Interviewer: A phenylalanine sits beside a proline in a loop of our target, a DUF771 domain-containing protein from Staphylococcus, forming a nonpolar patch next to charged helices. The binder is a nanobody, and both are numbered sequentially along the chain.

The target sequence is: MTTETWWDMETLKQETKESRPWIMANMIKNEKVWKEIEPFSHKPKHNNDEYRFVGPHMQQYLIDNFKFLKEG

The starting design is: QVQLQESGGGSVQAGGSLTLSCAASGYTYPPLYMGWFRQAPGKENEGVAAIISLNGRATYADSVKGRFTISRDNAKDTVYLRMNSLKPEDTAIYYCASLSSTSLSPDRIRYWGQGTQVTVSS

Backbone model:
Amino acid sequence: MTTETWWDMETLKQETKESRPWIMANMIKNEKVWKEIEPFSHKPKHNNDEYRFVGPHMQQYLIDNFKFLKEG
Amino acid sequence: QVQLQESGGGSVQAGGSLTLSCAASGYTYPPLYMGWFRQAPGKENEGVAAIISLNGRATYADSVKGRFTISRDNAKDTVYLRMNSLKPEDTAIYYCASLSSTSLSPDRIRYWGQGTQVTVSS
């Protein structure tokens, strides 16, 4: 695992085993979660842009928090 | 592995000030979320403050808002808690913590230190 790897939405789907709608509702549109992950995230500006996340940070976040994300 | 070392505790009169420091080491990556918790005798652990390392955004318990300031020196891997206008009810063991989120719940603590005593006399 590299310190410079950027994850896209497909990677996040693979790592969480969840759909894009789930990720949007529970991570991106959830204000409490988004405030925490936004510092290592890129939000798309235009139709040809996409979400990106610093891989090592997102991986640790999921290790620590996925159980709580599933519970709501 | 991960080590958190608090310092700066002690005794002070009501109305006084103290600054606590927490040196963090043993990480592969700098911790994203750091905070301070406290426990007074006979009471539950209470979250005091949390900080997001990357942008410095802070969250405070209502009981300390306006009196305490959490900050981080990115170059030194050190988190500070500046405590002003101290009251006897601030008397507690203060713990530095690495957190899984900015929630001030003890359930969100990944690692914590040994604690440092703060005693505020009337």
């Amino acid at each position: 695992m590299t310190t410079e790897t950027w994850w896209d939405m497909e990677t996040l789907k693979q790592e969480t085993k969840e759909s894009r709608p789930w990720i949007m509702a529970n991570m991106i549109k959830n204000e409490k979660v988004w405030k925490e992950i936004e510092p290592f995230s890129h939000k798309p500006k235009h139709n040809n842009d996409e979400y990106r996340f610093v891989g090592p940070h997102m991986q640790q976040y999921l290790i620590d928090n996925f159980k709580f994300l599933k519970e709501g | 592995q991960v080590q958190l070392q608090e310092s700066g505790g002690g005794s002070v009169q009501a109305g006084g000030s103290l600054t606590l420091s927490c040196a963090a080491s043993g990480y592969t990556y700098p911790p994203l979320y750091m905070g301070w918790f406290r426990q007074a005798p006979g009471k539950e652990n209470e979250g005091v403050a949390a900080i997001i390392s990357l942008n410095g955004r802070a969250t405070y318990a209502d009981s300390v808002k306006g009196r305490f300031t959490i900050s981080r020196d990115n170059a030194k891997d050190t988190v500070y808690l500046r405590m002003n206008s101290l009251k006897p009810e601030d008397t507690a063991i203060y713990y530095c913590a690495s957190l899984s989120s900015t929630s001030l719940s003890p359930d969100r603590i990944r690692y914590w230190g040994q604690g440092t005593q703060v005693t505020v006399s009337s």

How do they meet?

Designer: The binder's CDR2 covers that patch, the target's P39 and F40. CDR1 lies against the target's F40, H57 and Y61, among others, and CDR3 reaches its E36, D64, N65 and F68. All structures and binding effects here come from computer prediction, not laboratory measurement.

Interviewer: What happens with L54K+R108L in the binder?

Designer: The pair is predicted to diminish binding, and no reliable pose emerges. In the starting design, L54 of CDR2 rests on the target's P39 and F40, while R108 of CDR3 hydrogen-bonds to the target's N65 and lies against F68. Lysine brings charge to a nonpolar patch and leucine cannot make that bond, so either could be responsible.

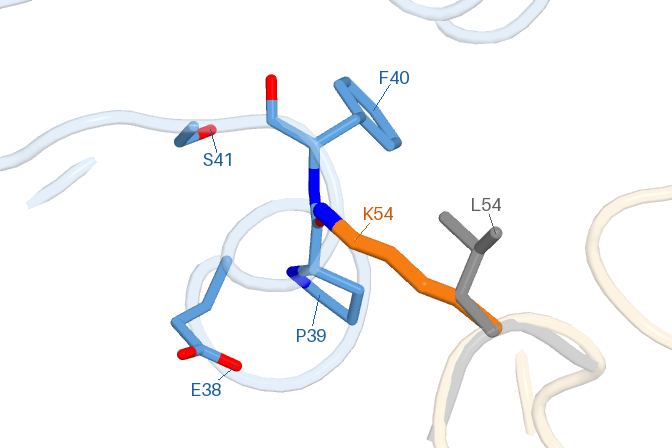
L54K overlaid on the earlier pose near the target's P39 and F40, with the old side chain gray, the new one orange and target residues blue. The close-ups each come from a single predicted structure, whose polar contacts are dashed; the text counts only contacts that most of the models share.

Interviewer: And L54T+R110Y?

Designer: It scores below the starting design, with its placement uncertain. Threonine offers less nonpolar surface than leucine, and tyrosine lacks the charge behind the salt bridge from the binder's R110, in CDR3, to the target's D64.

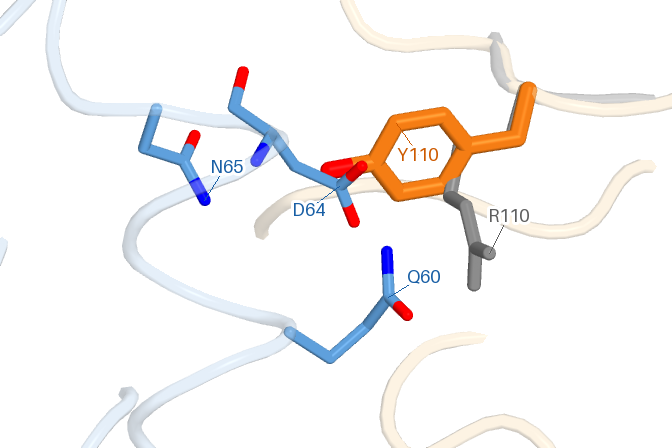
R110Y overlaid on the earlier pose near the target's Q60, D64 and N65.

Interviewer: How does Y29H+S100T fare?

Designer: It is predicted to bind better and becomes the best design so far. In CDR1, Y29 leans on the target's P56, whereas histidine finds no steady partner. In CDR3, T100 keeps serine's contact with the target's D64 and its backbone hydrogen bond to N65. The binder's R110 also loses some close contact with D64, so the contacts don't explain the gain.

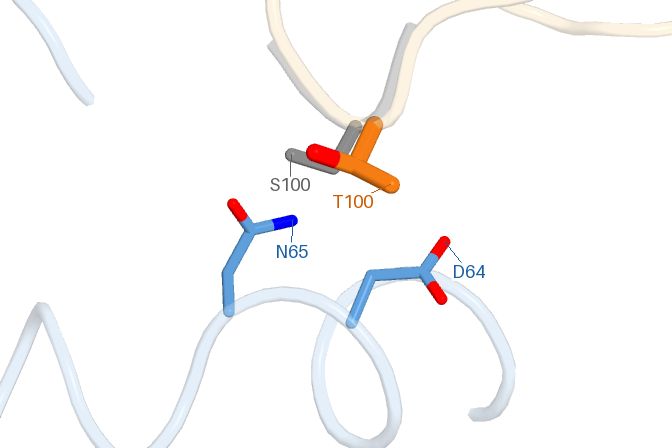
S100T beside the target's D64 and N65.

Interviewer: What about L54F+R57K, both in CDR2?

Designer: That design is far inferior by the score and has no dependable pose. Phenylalanine is nonpolar like leucine, but its rigid ring may fit the target's P39 and F40 poorly. Lysine might also miss the hydrogen bond from the binder's R57 to the target's K35 backbone.

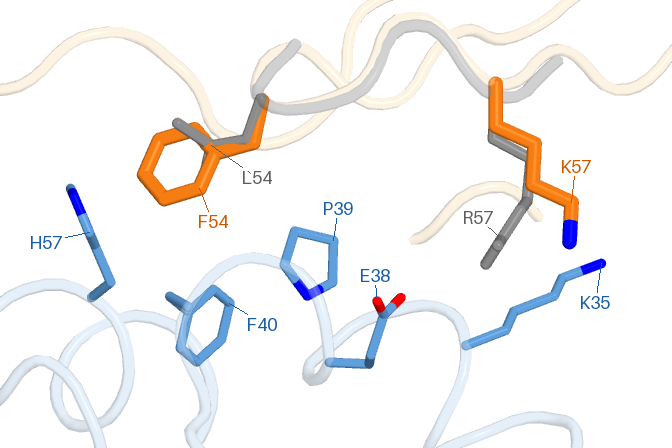
L54F+R57K with the target's K35, P39, F40 and H57.

Interviewer: Suppose CDR2 takes I52F+L54Q+N55F.

Designer: Predicted binding is much worse, and the complex is uncertain. Beforehand, the binder's I52 only grazes the target's K35, E36 and P39, and its N55 rests on P39. Two new rings could crowd that area, while glutamine makes position 54 polar.

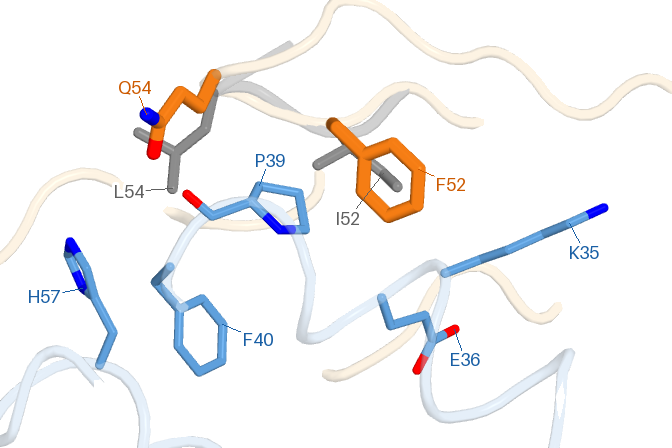
L54Q and I52F overlaid on the earlier pose near the target's K35, E36, P39 and F40.

Interviewer: What does Y33F+T100R do?

Designer: It is predicted to boost binding, and both replacements carry forward. F33 in CDR1 gives up tyrosine's hydrogen bond to the target's E36 backbone but stays against E36 and Y61. R100 keeps threonine's contacts and adds a salt bridge to the target's D64, whose backbone also gains a hydrogen bond from the binder's R108. Positive charge plausibly suits that aspartate, though neither replacement can be credited alone.

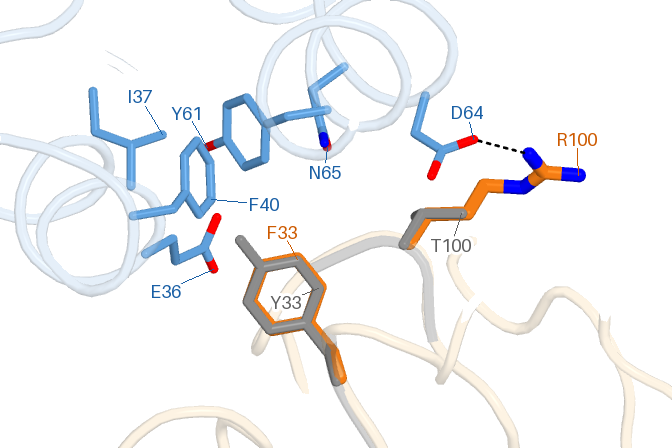
Y33F+T100R with the target's E36, Y61, D64 and N65.

Interviewer: How about T102K+R108D in CDR3?

Designer: This scores far below the best design so far, without a trustworthy pose. The binder's T102 hydrogen-bonds to the target's E36 through both backbone and side chain, a close arrangement that a long lysine may not reproduce. Aspartate at 108 puts negative charge where arginine approaches the target's acidic D64.

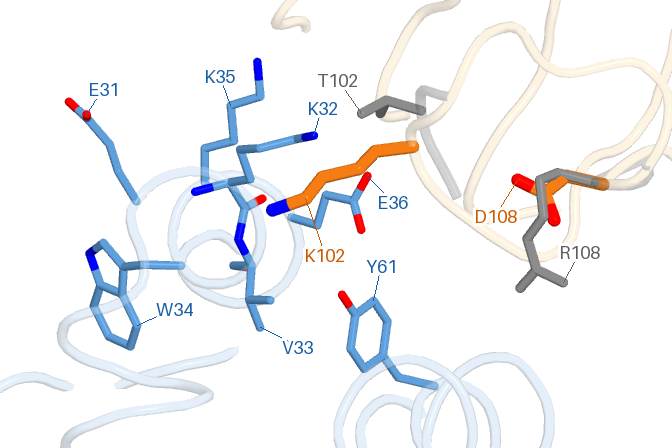
T102K+R108D overlaid on the earlier pose, with the target's K35, E36 and Y61 among the residues drawn.

Interviewer: And two alanines, L54A+S101A?

Designer: They are predicted to be very harmful, leaving the binder's position unresolved. Its S101 in CDR3 only brushes the target's E36 and N65, whereas L54 covers P39 and F40. Losing that cover is the likelier cause, although serine could matter for loop shape.

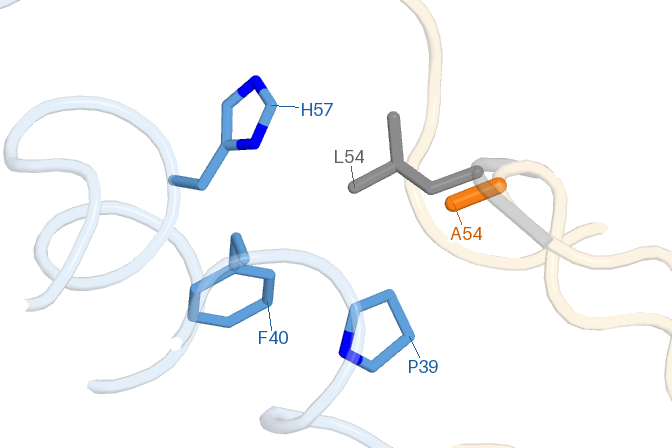
L54A near the target's P39, F40 and H57.

Interviewer: Where does S101G+R108H+R110K land?

Designer: Far below the best design so far by the score, with no convincing pose. Glycine may loosen CDR3, and histidine is probably too short to copy R108's bonds to the target's D64 and N65. Lysine keeps the charge that R110 presents to D64, but its own effect can't be separated here.

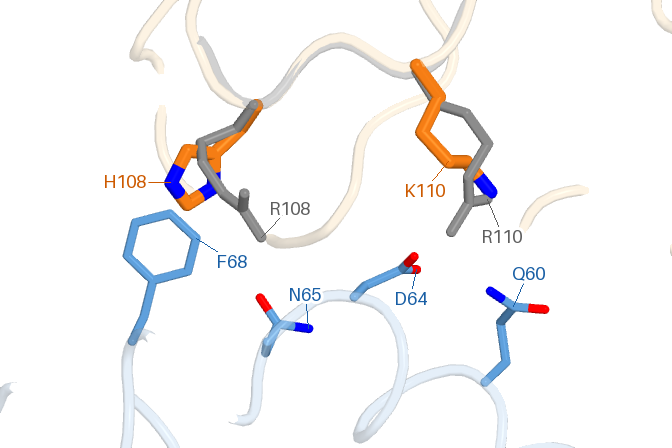
R108H+R110K overlaid on the earlier pose near the target's D64, N65 and F68.

Interviewer: What comes of F33N+R100H?

Designer: The design is predicted to bind far worse and cannot be placed reliably. Asparagine removes the ring that lies against the target's E36 and Y61. Histidine, mostly uncharged, is unlikely to keep R100's salt bridge to the target's D64.

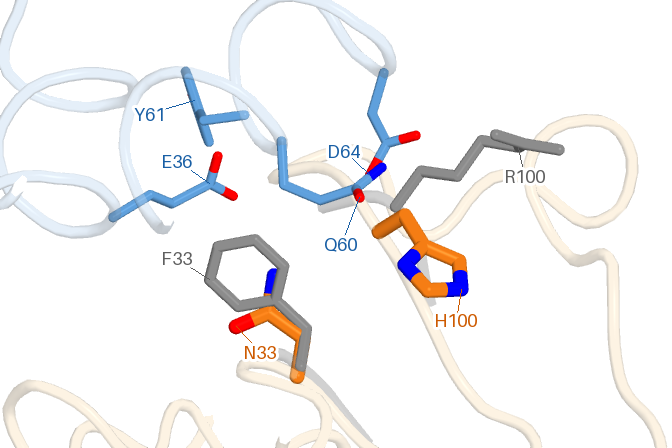
F33N+R100H overlaid on the earlier pose near the target's E36, Y61 and D64.

Interviewer: And F33Y+R108S?

Designer: Predicted binding diminishes sharply, and the pose is in doubt. Tyrosine at 33 is compatible with the starting pose, so I suspect the serine more. It is too small to span the target's D64, N65 and F68 as R108 does.

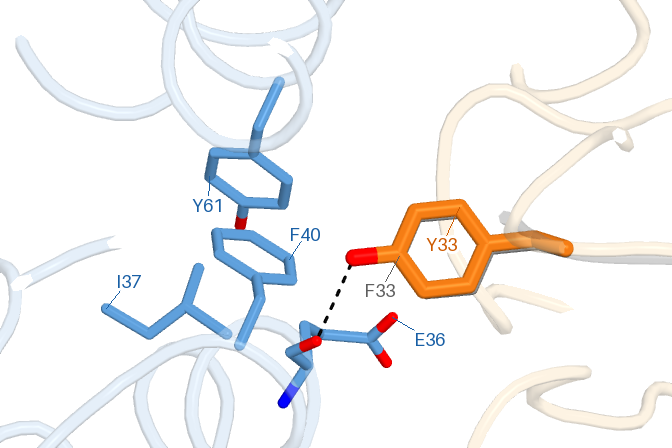
F33Y near the target's E36, F40 and Y61.

Interviewer: How does N55D+T102N compare?

Designer: It is inferior by the score. D55 nearly loses asparagine's contact with the target's P39. N102 stays against the target's E36 and keeps the backbone hydrogen bond, but drops the side-chain one. Elsewhere, the binder's H29 reaches the target's P56, and its R57 bonds to the K35 backbone, which apparently doesn't compensate.

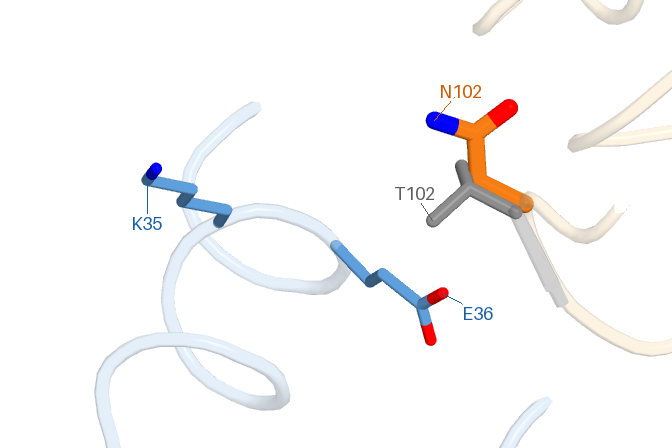
T102N beside the target's K35 and E36.

Interviewer: What is the effect of S53T+R110K?

Designer: The pair is predicted to be helpful and gives the new best design so far. Position 53 in CDR2 has no steady target contact with either residue. K110 preserves the salt bridge to the target's D64 and also nestles against it. That closer fit may explain the gain, though threonine could contribute through loop shape.

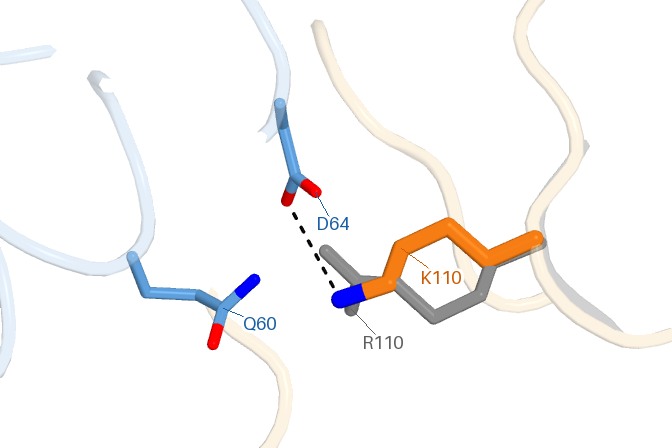
R110K beside the target's Q60 and D64.

Interviewer: What about L32S+S103R?

Designer: It scores far lower. L32 in CDR1 lies against the target's F40 and H57, while serine only skims H57, and the binder's L54 loses F40 too. Position 103 in CDR3 hardly reaches the target's E36 either way, so arginine gains no salt bridge. The two leucines may work together to cover the nonpolar patch.

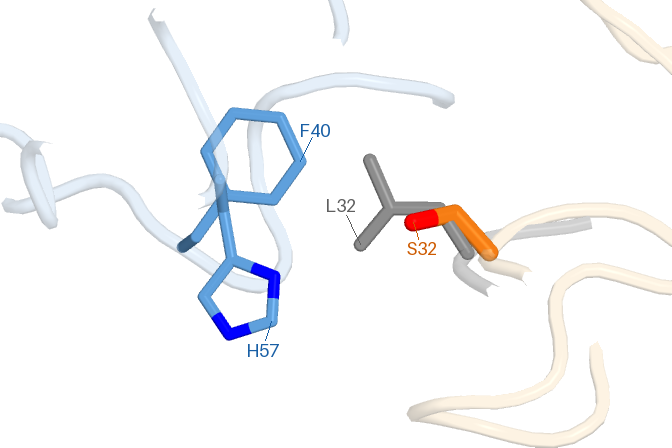
L32S near the target's F40 and H57.

Interviewer: And F33R+K110R?

Designer: This is predicted to bind much worse, with no firm pose. Arginine at 110 bridges to the target's D64 in earlier designs, which points suspicion at position 33. A flexible, charged chain there may be a poor substitute for a ring against the target's Y61, even with acidic E36 nearby.

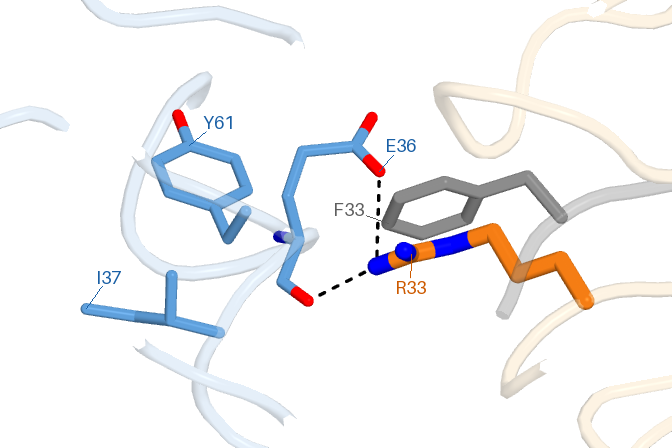
F33R near the target's E36, I37 and Y61.

Interviewer: How does R100S+T102S+I109V in CDR3 do?

Designer: It is superior by the score, and all three replacements are kept. S100 gives up the salt bridge to the target's D64 but still touches it and bonds to N65 through the backbone. S102 keeps both hydrogen bonds to the target's E36, and position 109 has no steady contact before or after. The binder's L32 also loses the target's F40, and its R108 loses the D64 backbone bond. These contacts don't explain the gain, but the salt bridge from 100 is evidently dispensable here.

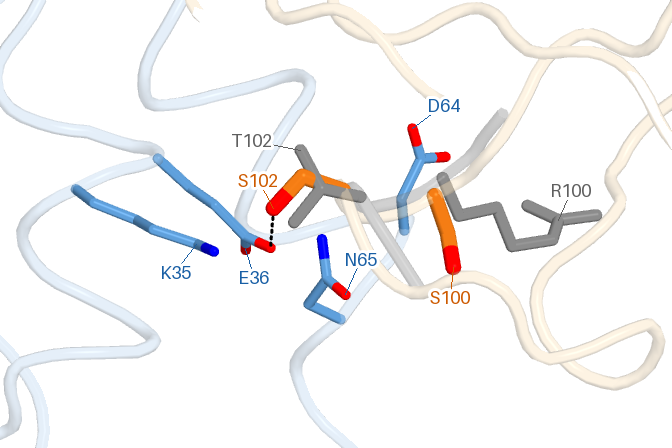
R100S+T102S with the target's E36, D64 and N65.

Interviewer: What happens with L54F+S100G+S102D?

Designer: It is predicted to diminish binding greatly, and the binder adopts a different pose. F54 lies on the target's W6 and R52, away from leucine's partners P39, F40 and H57. G100 bonds to the target's D8 and T11 instead of N65, and D102 meets T5 and W6. Repulsion between aspartate and the target's E36 could help drive the move, as could the bulkier ring.

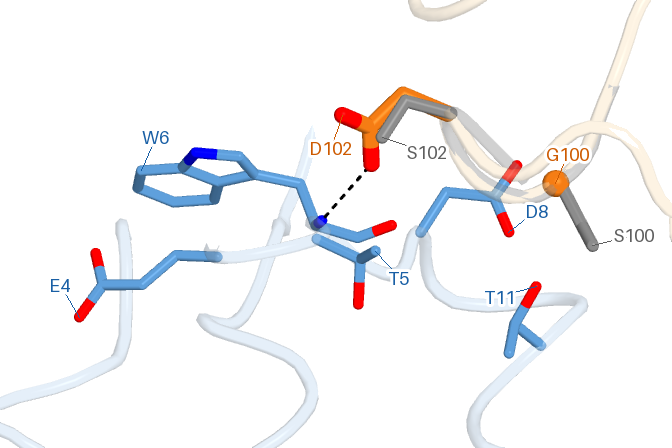
S100G+S102D near the target's T5, W6, D8 and T11, with the old binder overlaid on the new pose.

Interviewer: And F33Y+L54H?

Designer: That scores far below the best design so far. Y33 regains its hydrogen bond to the target's E36 backbone, but H54 touches only P39, losing F40 and H57. The binder's S102 also sits less snugly against E36. A polar ring seems a poor cover for the patch that leucine occupies.

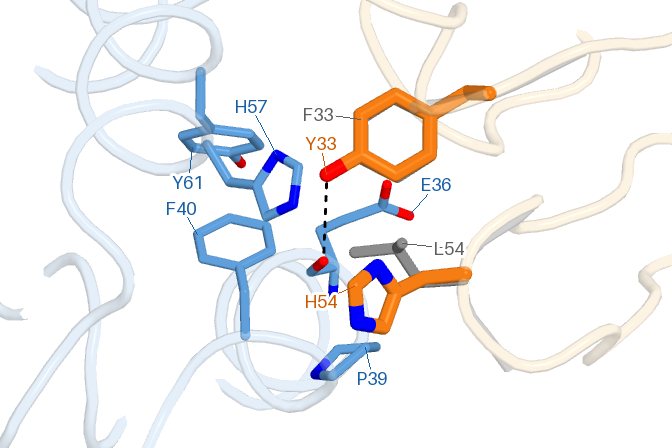
F33Y+L54H with the target's E36, P39, F40, H57 and Y61.

Interviewer: What about F33Y+R57I?

Designer: It is predicted to be harmful. Y33 again bonds to the target's E36 backbone, and binder position 57 only grazes the target's K35 with either residue. The binder's I52 and T59 even gain contacts with K35, so the drop has no clear explanation in the contacts.

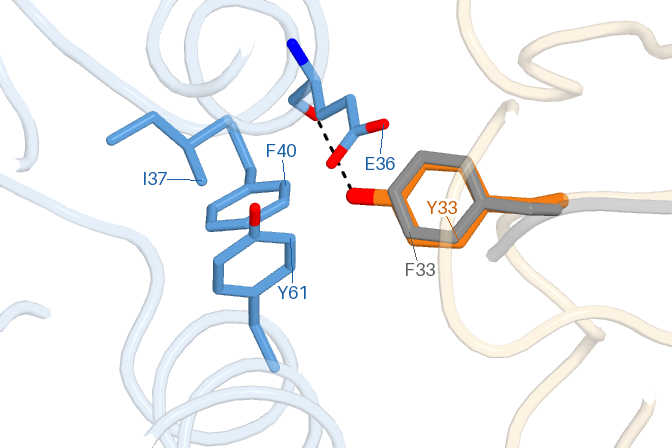
F33Y near the target's E36, I37 and Y61.

Interviewer: Which design comes out best overall?

Designer: The one carrying Y29H+Y33F+S53T+T102S+I109V+R110K, with position 100 back at its original serine. It scores far above the starting design, though its predicted interface is only moderately confident.

Its sequence is: QVQLQESGGGSVQAGGSLTLSCAASGYTHPPLFMGWFRQAPGKENEGVAAIITLNGRATYADSVKGRFTISRDNAKDTVYLRMNSLKPEDTAIYYCASLSSSSLSPDRVKYWGQGTQVTVSS

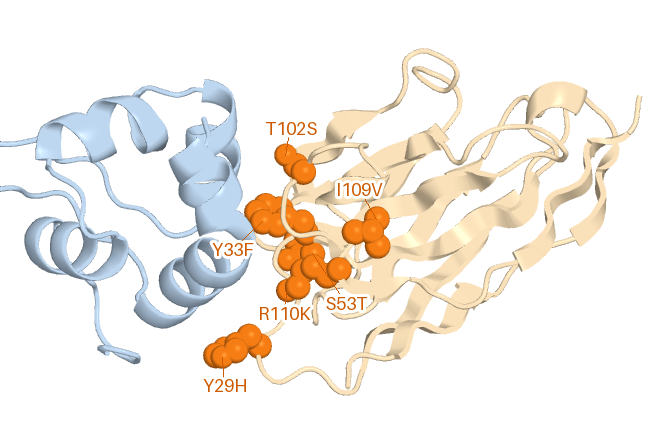
The whole final complex, with the target pale blue, the binder pale orange and side chains that differ from the start as orange spheres.

Interviewer: So what does this target want from a binder?

Designer: The predictions favor nonpolar cover beside well-placed polar contacts, with the caution that every replacement comes in combination. The binder's L54 covers the target's P39, F40 and H57, and every design replacing it scores lower. The binder's N55 adds contact with P39, and its L32 meets H57 and Y61. Position 33 suits an aromatic ring against the target's E36 and Y61, with phenylalanine in the higher-scoring designs.

In CDR3, the predictions favor a small hydroxyl side chain at 102 for the target's E36, arginine at 108 for N65 and F68, and a positive charge at 110 for D64, lysine in the best design. Position 100 bonds to the target's N65 through its backbone and accepts serine, threonine or arginine.

They argue against shrinking the leucines or making them polar, adding bulk at 54, removing the ring at 33, replacing R108, or placing acidic side chains near the target's E36 and D64.